# Reading an antibody interface on a DUF4177 domain-containing protein

The target is a DUF4177 domain-containing protein from Actinomycetes.

Target sequence: MGIFKDAKANTASADAQKAAQAGQTVFVARFNYPATHHGLSGQIADWSVQIQAVESAGWRVEHFSVAADTKGRPEAYVMFRRH

Starting antibody, heavy and light variable domains: VH: EVQLQESGPSLVKPSQTLSLTCSVTGDSIKNGFSSWIRKFPGNKLEYMGYIYYDGKTYYHPSLKSRISITRDTSKNQHYLQLSSVTTEDTATYYCANNEGEYWGEGTLVTVSA VL: DIVLTQSPATLSVTPGDSVSLSCRASQSVSDDLHWYQQKSHESPRLLIKYASELLSGIPSRFSGSGSGTDFTLSINSVETEDFGMYFCQQAHSNPITFGGGTKLEIK

A model of the two together, with the target as the first chain:
Amino acid sequence: MGIFKDAKANTASADAQKAAQAGQTVFVARFNYPATHHGLSGQIADWSVQIQAVESAGWRVEHFSVAADTKGRPEAYVMFRRH
Amino acid sequence: EVQLQESGPSLVKPSQTLSLTCSVTGDSIKNGFSSWIRKFPGNKLEYMGYIYYDGKTYYHPSLKSRISITRDTSKNQHYLQLSSVTTEDTATYYCANNEGEYWGEGTLVTVSA
Amino acid sequence: DIVLTQSPATLSVTPGDSVSLSCRASQSVSDDLHWYQQKSHESPRLLIKYASELLSGIPSRFSGSGSGTDFTLSINSVETEDFGMYFCQQAHSNPITFGGGTKLEIK
């Protein structure tokens, strides 16, 4: 059982569940670019795990946008709607 | 950009409580977990403990009776308290996030009479 | 506690050499093994997570391999900036523990 593996996903799930319990119909999350070597083509597993956690809590991605932070690293802004 | 910065005293007397603050910018300390690590003279690293996203804590068993990690999410800060210090607690103290993606600069704390 | 034993304790090399650093765990940690570099007067820098996942910004001459109990950090063609301490860390089970480190130094 990896102590680190679930931390971000658990946070994302808890936030999404709390938003649903509060009656929100839209949930927006920001995902920082992981400090891993993702400059190559392929899956950004860090983002996939967190997005899956939010969707499993009853949300669905509606919009996905990427912006650069102050050092030019990409970060994702994801808008979810109740599913 | 995520940044972490330790602050607190550099000199503490034996039997006192060491208190340190980690100030975080660029991400919420509620995202995953926040931790304290120290490096002893001689390059030995010890993972002291962490505070998880829901506020629950884990402490190294050797420190459990003396350590407290807390946070203030409105200030985006987390805190280390280590009571009853001895000279063996002299170390450089670091705060870090999650998997260790970002670390503070570290602060040397000397315990001396 | 899971004990991580790093070997060798010191590795003296000339820039351009290729090296391998060993980390052995006292029990299986699966792939929950991470590698850090720490140069003098700097904070630890995460190089590799989950045994083989290279972090962004880390030169491709660094690579990691292994699972279970035996792990290796490899540096292909050491550069002068690579000298310093290297630590492995397991995060499979609490308490999270570090290895004793390998010092990579210029011959």
């Amino acid at each position: 059982m990896g102590i680190f593996k679930d931390a971000k996903a658990n946070t994302a799930s808890a936030d999404a569940q709390k938003a649903a319990q509060a009656g929100q119909t839209v949930f927006v999350a920001r995902f920082n670019y992981p400090a891993t070597h993702h400059g190559l083509s392929g899956q950004i597993a860090d983002w996939s795990v967190q997005i899956q956690a939010v969707e499993s809590a009853g949300w669905r991605v509606e919009h996905f946008s990427v912006a650069a932070d102050t050092k030019g690293r990409p970060e994702a802004y994801v808008m979810f709607r109740r599913h | 950009e995520v940044q972490l910065q330790e602050s607190g005293p550099s000199l503490v007397k034996p039997s006192q409580t060491l208190s340190l603050t980690c100030s975080v910018t660029g991400d919420s300390i509620k995202n995953g977990f926040s931790s304290w690590i120290r490096k002893f003279p001689g390059n030995k690293l010890e993972y002291m403990g962490y505070i998880y996203y829901d506020g629950k804590t884990y402490y190294h068993p050797s420190l459990k009776s003396r350590i407290s990690i807390t946070r203030d999410t409105s200030k985006n800060q987390h805190y280390l308290q280590l009571s009853s210090v001895t000279t063996e607690d002299t170390a450089t103290y670091y705060c870090a996030n999650n998997e260790g993606e970002y670390w503070g600069e570290g602060t040397l704390v000397t315990v001396s009479a | 506690d899971i004990v991580l034993t790093q070997s060798p304790a010191t590795l003296s090399v000339t820039p351009g050499d290729s090296v391998s650093l060993s980390c052995r765990a006292s029990q299986s940690v699966s792939d929950d093994l991470h590698w850090y570099q720490q140069k003098s007067h700097e904070s630890p820098r995460l190089l590799i997570k989950y045994a083989s996942e290279l972090l962004s910004g880390i030169p491709s001459r660094f690579s990691g391999s292994g699972s279970g109990t035996d792990f290796t950090l490899s540096i292909n063609s050491v550069e002068t900036e690579d000298f310093g301490m290297y630590f492995c860390q397991q995060a499979h089970s609490n308490p999270i523990t570090f290895g004793g480190g390998t010092k990579l130094e210029i011959k």

Every structure here is a computed model, and each verdict on binding is a calculation from how a structure prediction model scored the interface, not a measurement. Residues are numbered sequentially along each chain.

## The two CDR3 loops

Round 1 combined three substitutions: heavy E99K and E101D in CDR-H3, and light A91W in CDR-L3. The combination came out behind the starting design in the prediction, so the start remained the parent. In that parent, heavy E99 packed against target F4 but sat near target D46, a like charge. Heavy E101 lay against target A35. Light A91 rested on F4 while its backbone hydrogen-bonded with the backbone of target I3. The model gave no trustworthy pose for the variant, so its new contacts are unknown. Tryptophan is far bulkier than alanine and may have crowded the snug spot beside I3 and F4, but the three changes cannot be separated.

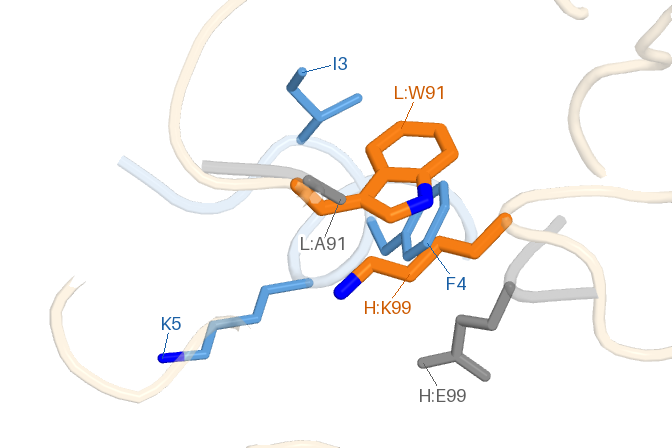
Light A91W and heavy E99K laid onto the earlier design's pose, with target I3, F4 and K5; old side chains are gray, new ones orange and target residues blue. Dashes in these pictures mark polar contacts in a single prediction; some don't hold up in repeat predictions, and the text doesn't count them.

## CDR-H2

Round 2 made one substitution, heavy G55D, near the tip of CDR-H2. Its predicted affinity was far higher, and it became the parent. Neither the glycine nor the aspartate held a steady contact with the target, so the benefit looks indirect. The modelled antibody shifted its pose: the backbone of heavy G26 now hydrogen-bonded to target K71, heavy D27 formed a salt bridge with target R73, and heavy Y47 packed on F4. Light N94 lost its packing on I3. A negative charge may simply suit a target surface with several lysines nearby.

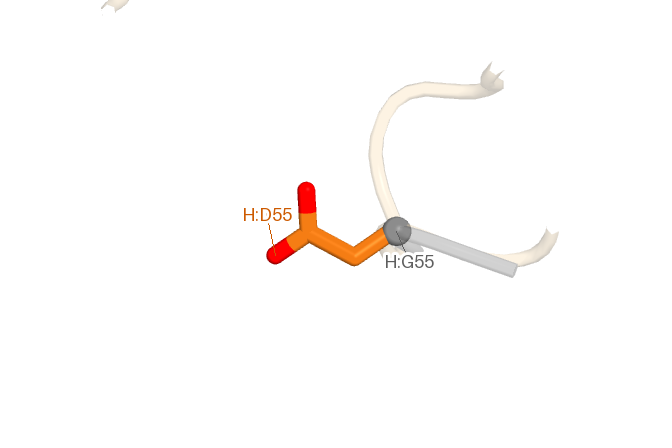
Heavy G55D, with the old binder laid onto the new pose; no target residue is close enough to be drawn.

Round 3 changed three tyrosines: heavy Y50V and Y53N in CDR-H2, and light Y50E in CDR-L2. The trio was much less likely to bind, by the model, and the parent stayed. Heavy Y50 had packed on F4; the valine made no steady contact. Heavy Y53 had packed on target T11 and hydrogen-bonded to target D15; the asparagine kept only the packing. Light Y50 had covered target K5, whereas the glutamate scarcely reached it, despite its opposite charge. The pose moved again, losing the heavy G26, D27 and D54 bonds, though light D32 gained a salt bridge with K5. Losing broad aromatic surface is a likely reason, shared among the three.

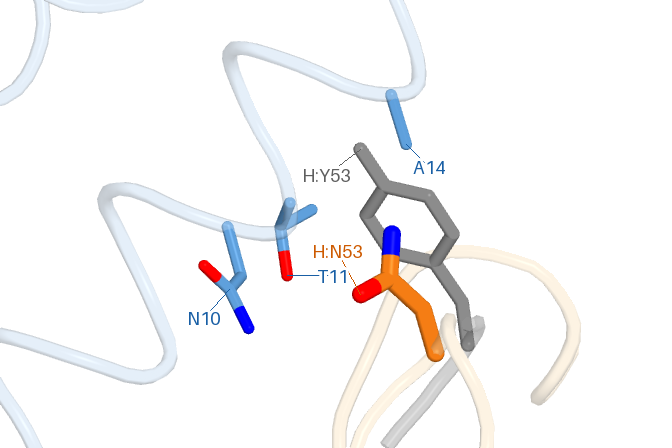
Heavy Y53N, with the old binder laid onto the new pose, near target N10, T11 and A14.

Round 4 paired heavy Y52H in CDR-H2 with light S93H and I96L in CDR-L3. This set was computed to be strongly unfavorable, and the parent was kept. Heavy Y52 had packed on target K8 and T11. The histidine still packed on T11, added a hydrogen bond there and touched target A7, but no longer covered K8. Light 93 grazed I3 before and after, and light 96 packed on I3 and F4 either way. Heavy Y53 lost its bond to D15, while light D32 now packed on target G2. These modest changes don't fully explain so large a drop; histidine's smaller ring may be part of it.

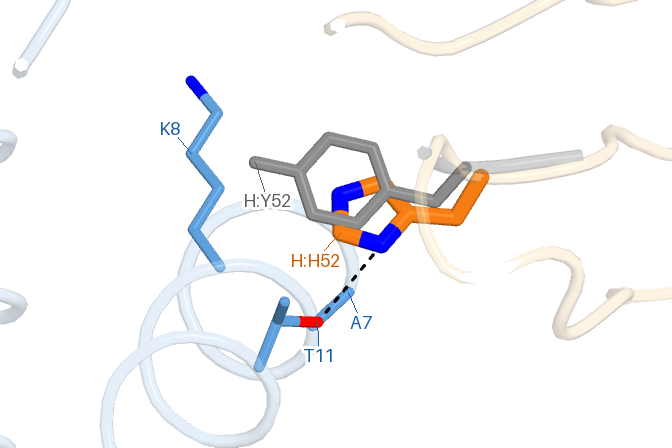
Heavy Y52H beside target A7, K8 and T11.

## CDR-H2 and the CDR-L2 edge

Round 5 joined heavy D54E in CDR-H2 to light L54I in CDR-L2. Predicted affinity was lower, and the parent held. Heavy D54 had hydrogen-bonded to T11 and packed on it; the longer glutamate left T11 for a salt bridge with target K18. Light L54 had packed on target H37 and shared a backbone-to-backbone hydrogen bond with it, but the isoleucine only grazed T36 and H38. Elsewhere, heavy E1 reached K71, heavy Y53 packed on A14 and light N94 packed on I3, while heavy G26 and D27 lost their bonds and heavy F33 no longer packed on K8. One extra carbon in the acid was probably enough to redirect it, though which substitution cost more is unresolved.

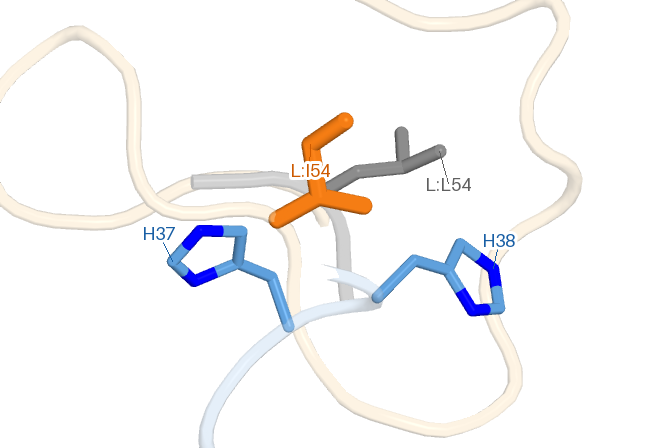
Light L54I beside target H37 and H38.

Round 6 tested light L55E alone, next door in CDR-L2. It was less likely to bind, by the model, so the parent carried on. Leucine 55 had lightly touched target A35, T36 and H37; glutamate brushed only A35. Its neighbor, light L54, lost both its packing on H37 and the backbone bond there. A charged side chain in place of a greasy one may have unsettled this edge of the loop.

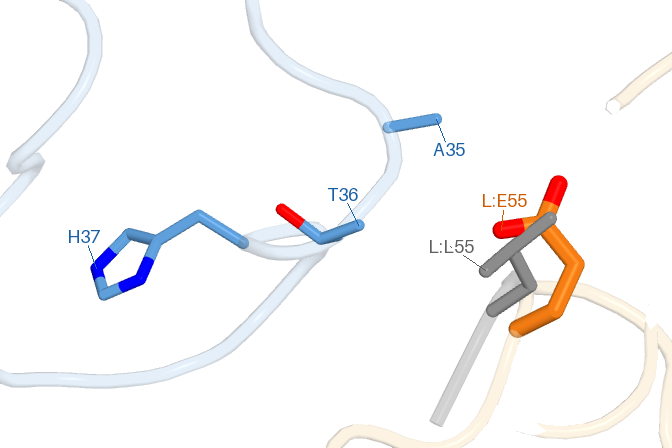
Light L55E beside target A35, T36 and H37.

## CDR-H1

Round 7 made heavy D27S in CDR-H1. The prediction put it level with the parent, which was retained. The aspartate's salt bridge with R73 disappeared, serine found no steady partner, and the neighboring bond from the backbone of heavy G26 to K71 went too. That two polar contacts could vanish at no computed cost suggests they added little; a salt bridge must repay the cost of stripping water from both charges.

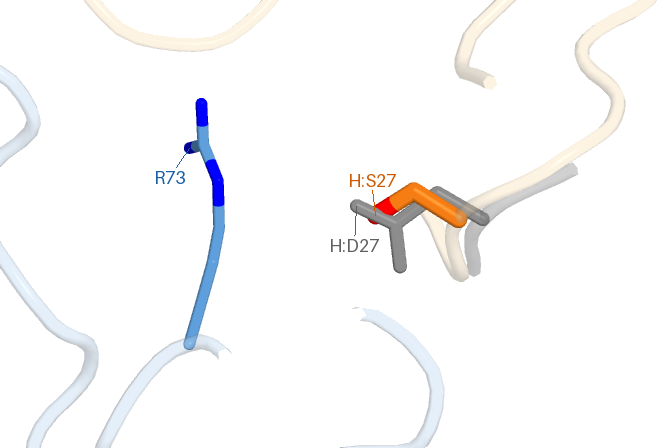
Heavy D27S beside target R73.

Round 8 made heavy F33H, also in CDR-H1. Predicted affinity was far lower, and the parent stood. The phenylalanine had packed on F4, A7 and the side chain of K8, in the middle of the heavy chain's contact area. With histidine, the model no longer settled on a reliable pose. Histidine is smaller and more polar, which probably suits this greasy contact poorly.

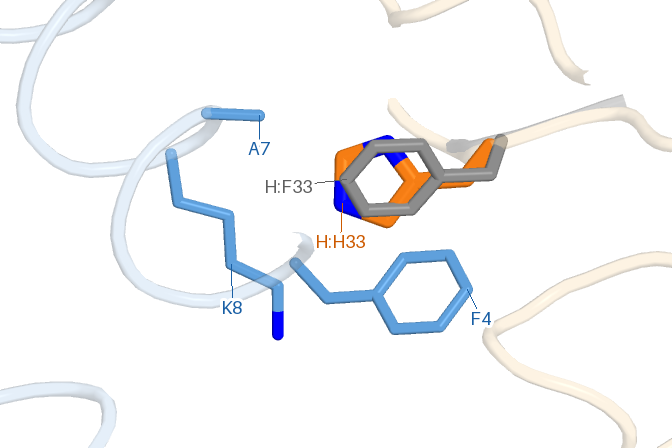
Heavy F33H laid onto the earlier design's pose, with target F4, A7 and K8.

## The two CDR2 loops together

Round 9 combined heavy K56T in CDR-H2 with light S52N and E53H in CDR-L2. The combination came out ahead in the prediction and became the new parent. The contacts changed little. Heavy K56 had no steady contact, and threonine just grazed T11. Light 52 touched nothing steadily before or after, and light 53 packed on T36 as either glutamate or histidine. The one gain elsewhere was a hydrogen bond from the backbone of heavy N31 to target N32. Removing a lysine from near the target's own lysines may have eased repulsion, but no single substitution can claim the gain.

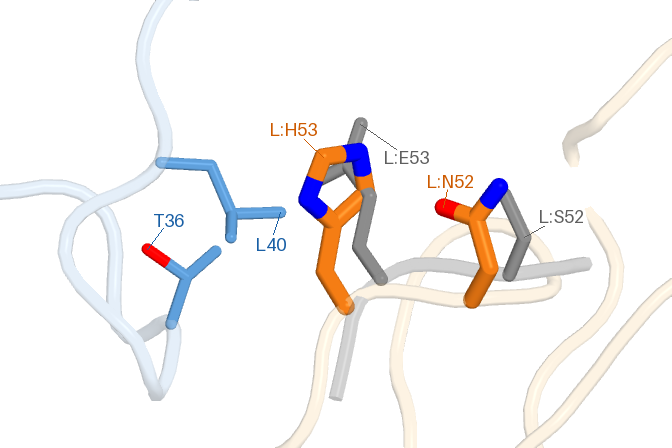
Light E53H and S52N near target T36 and L40.

Round 10 put together heavy Y52F and light Y50W. It was computed to be far less favorable, and the parent was unchanged. Heavy Y52 had packed on K8 and T11, and light Y50 on K5; the variant had no dependable pose to compare. Phenylalanine differs from tyrosine only by lacking the hydroxyl, for which the parent model showed no hydrogen bond to the target, so the contacts do not explain the result. The bulkier tryptophan could equally be responsible.

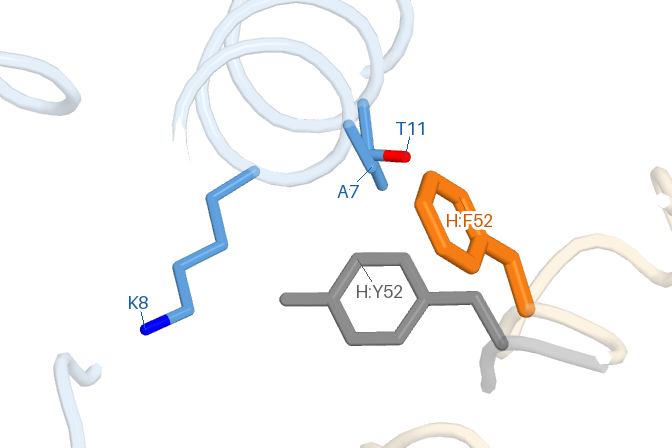
Heavy Y52F laid onto the earlier design's pose, with target A7, K8 and T11.

Round 11 returned two positions to their earlier residues, heavy T56K and light H53E, and added heavy N98G in CDR-H3. The model saw no real difference, and the parent was kept. Lysine 56 lost threonine's faint touch on T11, glutamate 53 still packed on T36, and position 98 had no steady contact either way. That fits the small change in contacts, but it leaves the source of round 9's gain unclear.

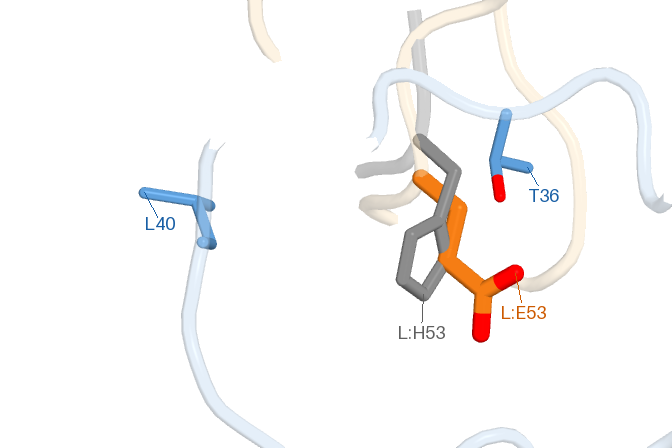
Light H53E near target T36 and L40.

Round 12 matched heavy Y52E with light H92L in CDR-L3. The pair fell far behind in the prediction, and the parent remained. Light H92 had made only faint contact with target M1, G2 and I3, whereas heavy Y52 packed firmly on K8 and T11. No reliable pose emerged. Glutamate could in principle attract K8, but it lacks the tyrosine's broad ring, a plausible though unisolated reason for the loss.

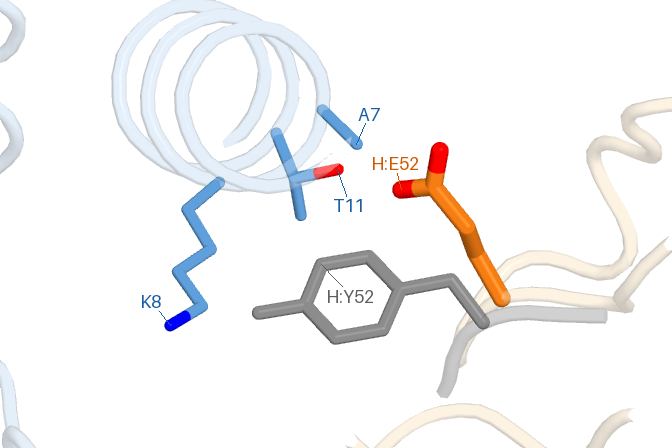
Heavy Y52E laid onto the earlier design's pose, with target A7, K8 and T11.

## The light chain's CDR-L3 and CDR-L1

Round 13 made light A91I alone. Predicted affinity was essentially unchanged, and the parent stayed. Isoleucine kept the backbone bond with I3 and the packing on F4, while light D32 gained a side-chain hydrogen bond to the backbone of G2. The pocket apparently had room for a medium-sized greasy side chain, without rewarding it.

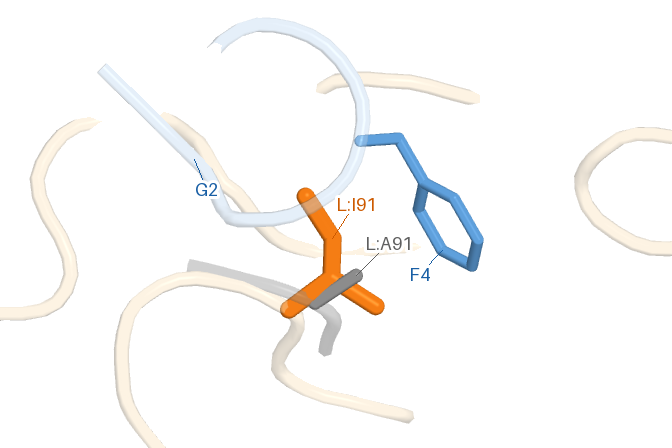
Light A91I beside target G2 and F4.

Round 14 made light D31Y in CDR-L1. It was about as likely to bind as the parent, by the model, and was not carried forward. The aspartate had only skimmed K5, and the tyrosine made no steady contact. Nearby, light K49 packed on T36 and light Y50 hydrogen-bonded to K5, while light L54 lost its packing on H37. Little was lost at position 31 because, it seems, little had been there.

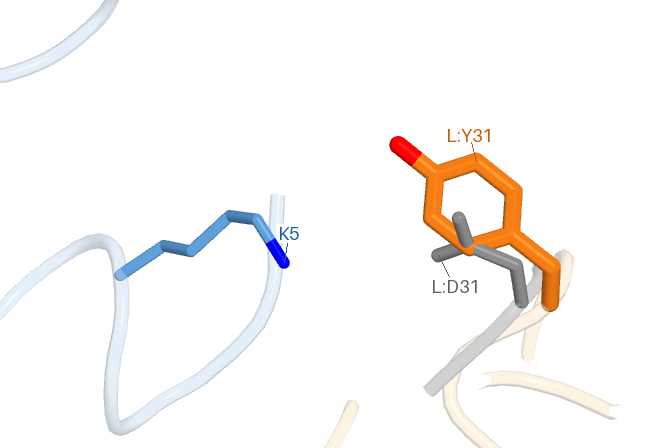
Light D31Y beside target K5.

## CDR-H1, CDR-H2 and the light-chain rim

Round 15 combined heavy N31Q, D54P and T56V. The prediction was a tie, so the parent held its place. The backbone bond from heavy 31 to N32 was lost, proline 54 merely brushed T11 where aspartate had bonded, and valine 56 touched nothing steadily. In return, the backbone of heavy Y53 hydrogen-bonded to T11, heavy Y52 packed on A7 and light K49 on T36, while light L54 let go of H37. The new contacts may have offset the old ones.

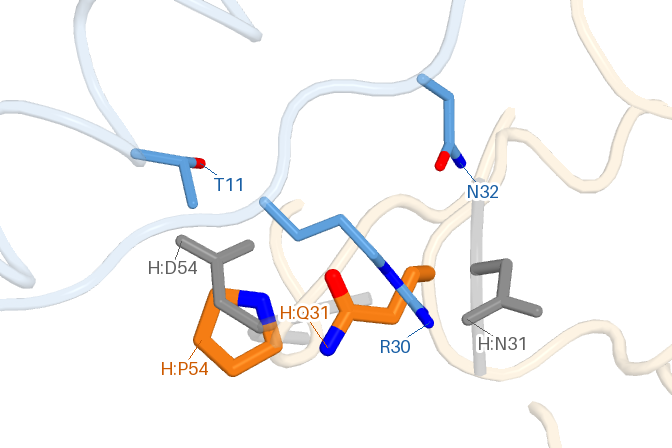
Heavy N31Q and D54P near target T11, R30 and N32.

Round 16 paired light L55E with light A91I. The pair was computed to be favorable and became the parent. Glutamate 55 had no steady contact, and isoleucine 91 kept its bond with I3 and its packing on F4. Around them, heavy N98 hydrogen-bonded to target Y33, heavy D27 packed on K71, and the side chain of light K49 hydrogen-bonded to the backbone of A35. Heavy Y47 lost F4, and light L54 lost H37. A91I alone had been neutral on this same parent, and L55E alone had been unfavorable on an earlier one, so the gain may depend on the pairing or on the changed background.

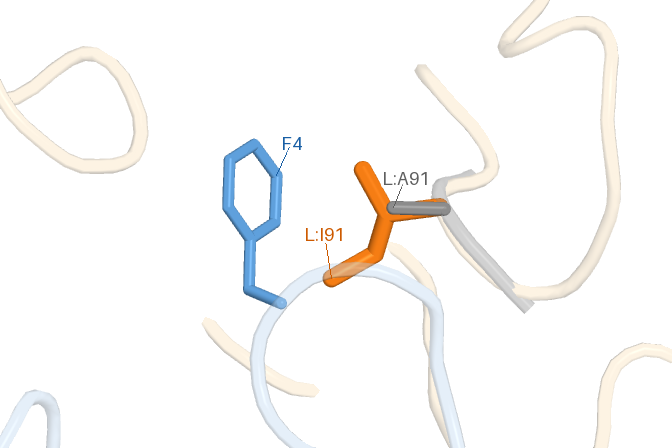
Light A91I beside target F4.

Round 17 made heavy G26E in CDR-H1. It scored on a par with the parent, which was retained. The hydrogen bond to K71 comes from the backbone at position 26, so it survived the new side chain. The added acid gained no listed contact of its own, which may be why nothing changed.

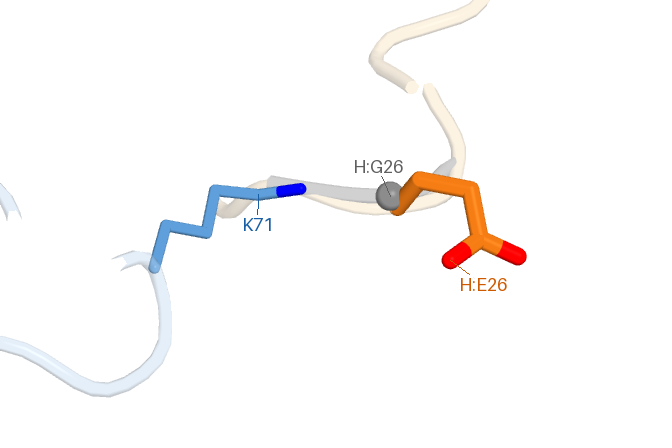
Heavy G26E beside target K71.

The overall best was therefore the round 16 design, with predicted affinity far higher than the start's. It carries heavy G55D and K56T, and light S52N, E53H, L55E and A91I.

Best design, heavy and light variable domains: VH: EVQLQESGPSLVKPSQTLSLTCSVTGDSIKNGFSSWIRKFPGNKLEYMGYIYYDDTTYYHPSLKSRISITRDTSKNQHYLQLSSVTTEDTATYYCANNEGEYWGEGTLVTVSA VL: DIVLTQSPATLSVTPGDSVSLSCRASQSVSDDLHWYQQKSHESPRLLIKYANHLESGIPSRFSGSGSGTDFTLSINSVETEDFGMYFCQQIHSNPITFGGGTKLEIK

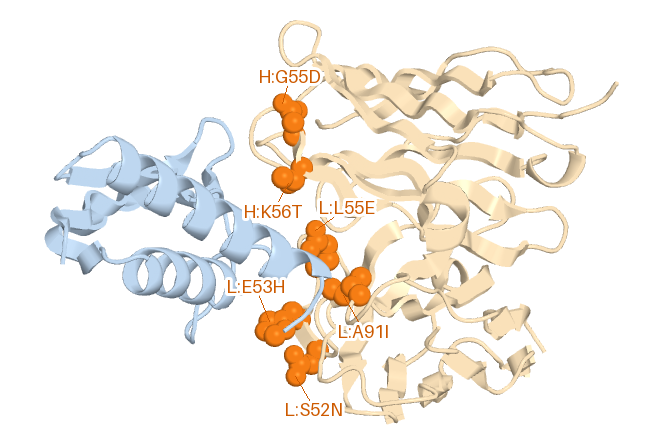
The whole final complex, target pale blue and binder pale orange, with the side chains that differ from the start as orange spheres.

## What this target wants from a binder

The predictions favor an aromatic core on the heavy chain, set against F4, A7, K8 and T11. Position 33 has the clearest case: phenylalanine suited it and histidine, tested alone, did not. Tyrosine is the safest choice at heavy 52, since histidine, phenylalanine and glutamate all appeared in heavily losing combinations, though never alone. Heavy Y50 and Y53 also look worth keeping, on the weaker evidence of one shared round.

On the light chain, position 91 needs a small or medium greasy residue beside I3 and F4. Alanine and isoleucine both served, while tryptophan appeared only in a losing group. Light Y50, over K5, is best left alone, because glutamate and tryptophan each featured in poor combinations.

Acid at heavy 55 had strong support as a single change, even without direct contact. Other charges depend more on context: heavy D27 could lose its salt bridge freely, and light L55E was unfavorable alone but part of a later gain. The advice is to protect the aromatic core first, avoid shrinking it or making it polar, and treat the polar rim as adjustable.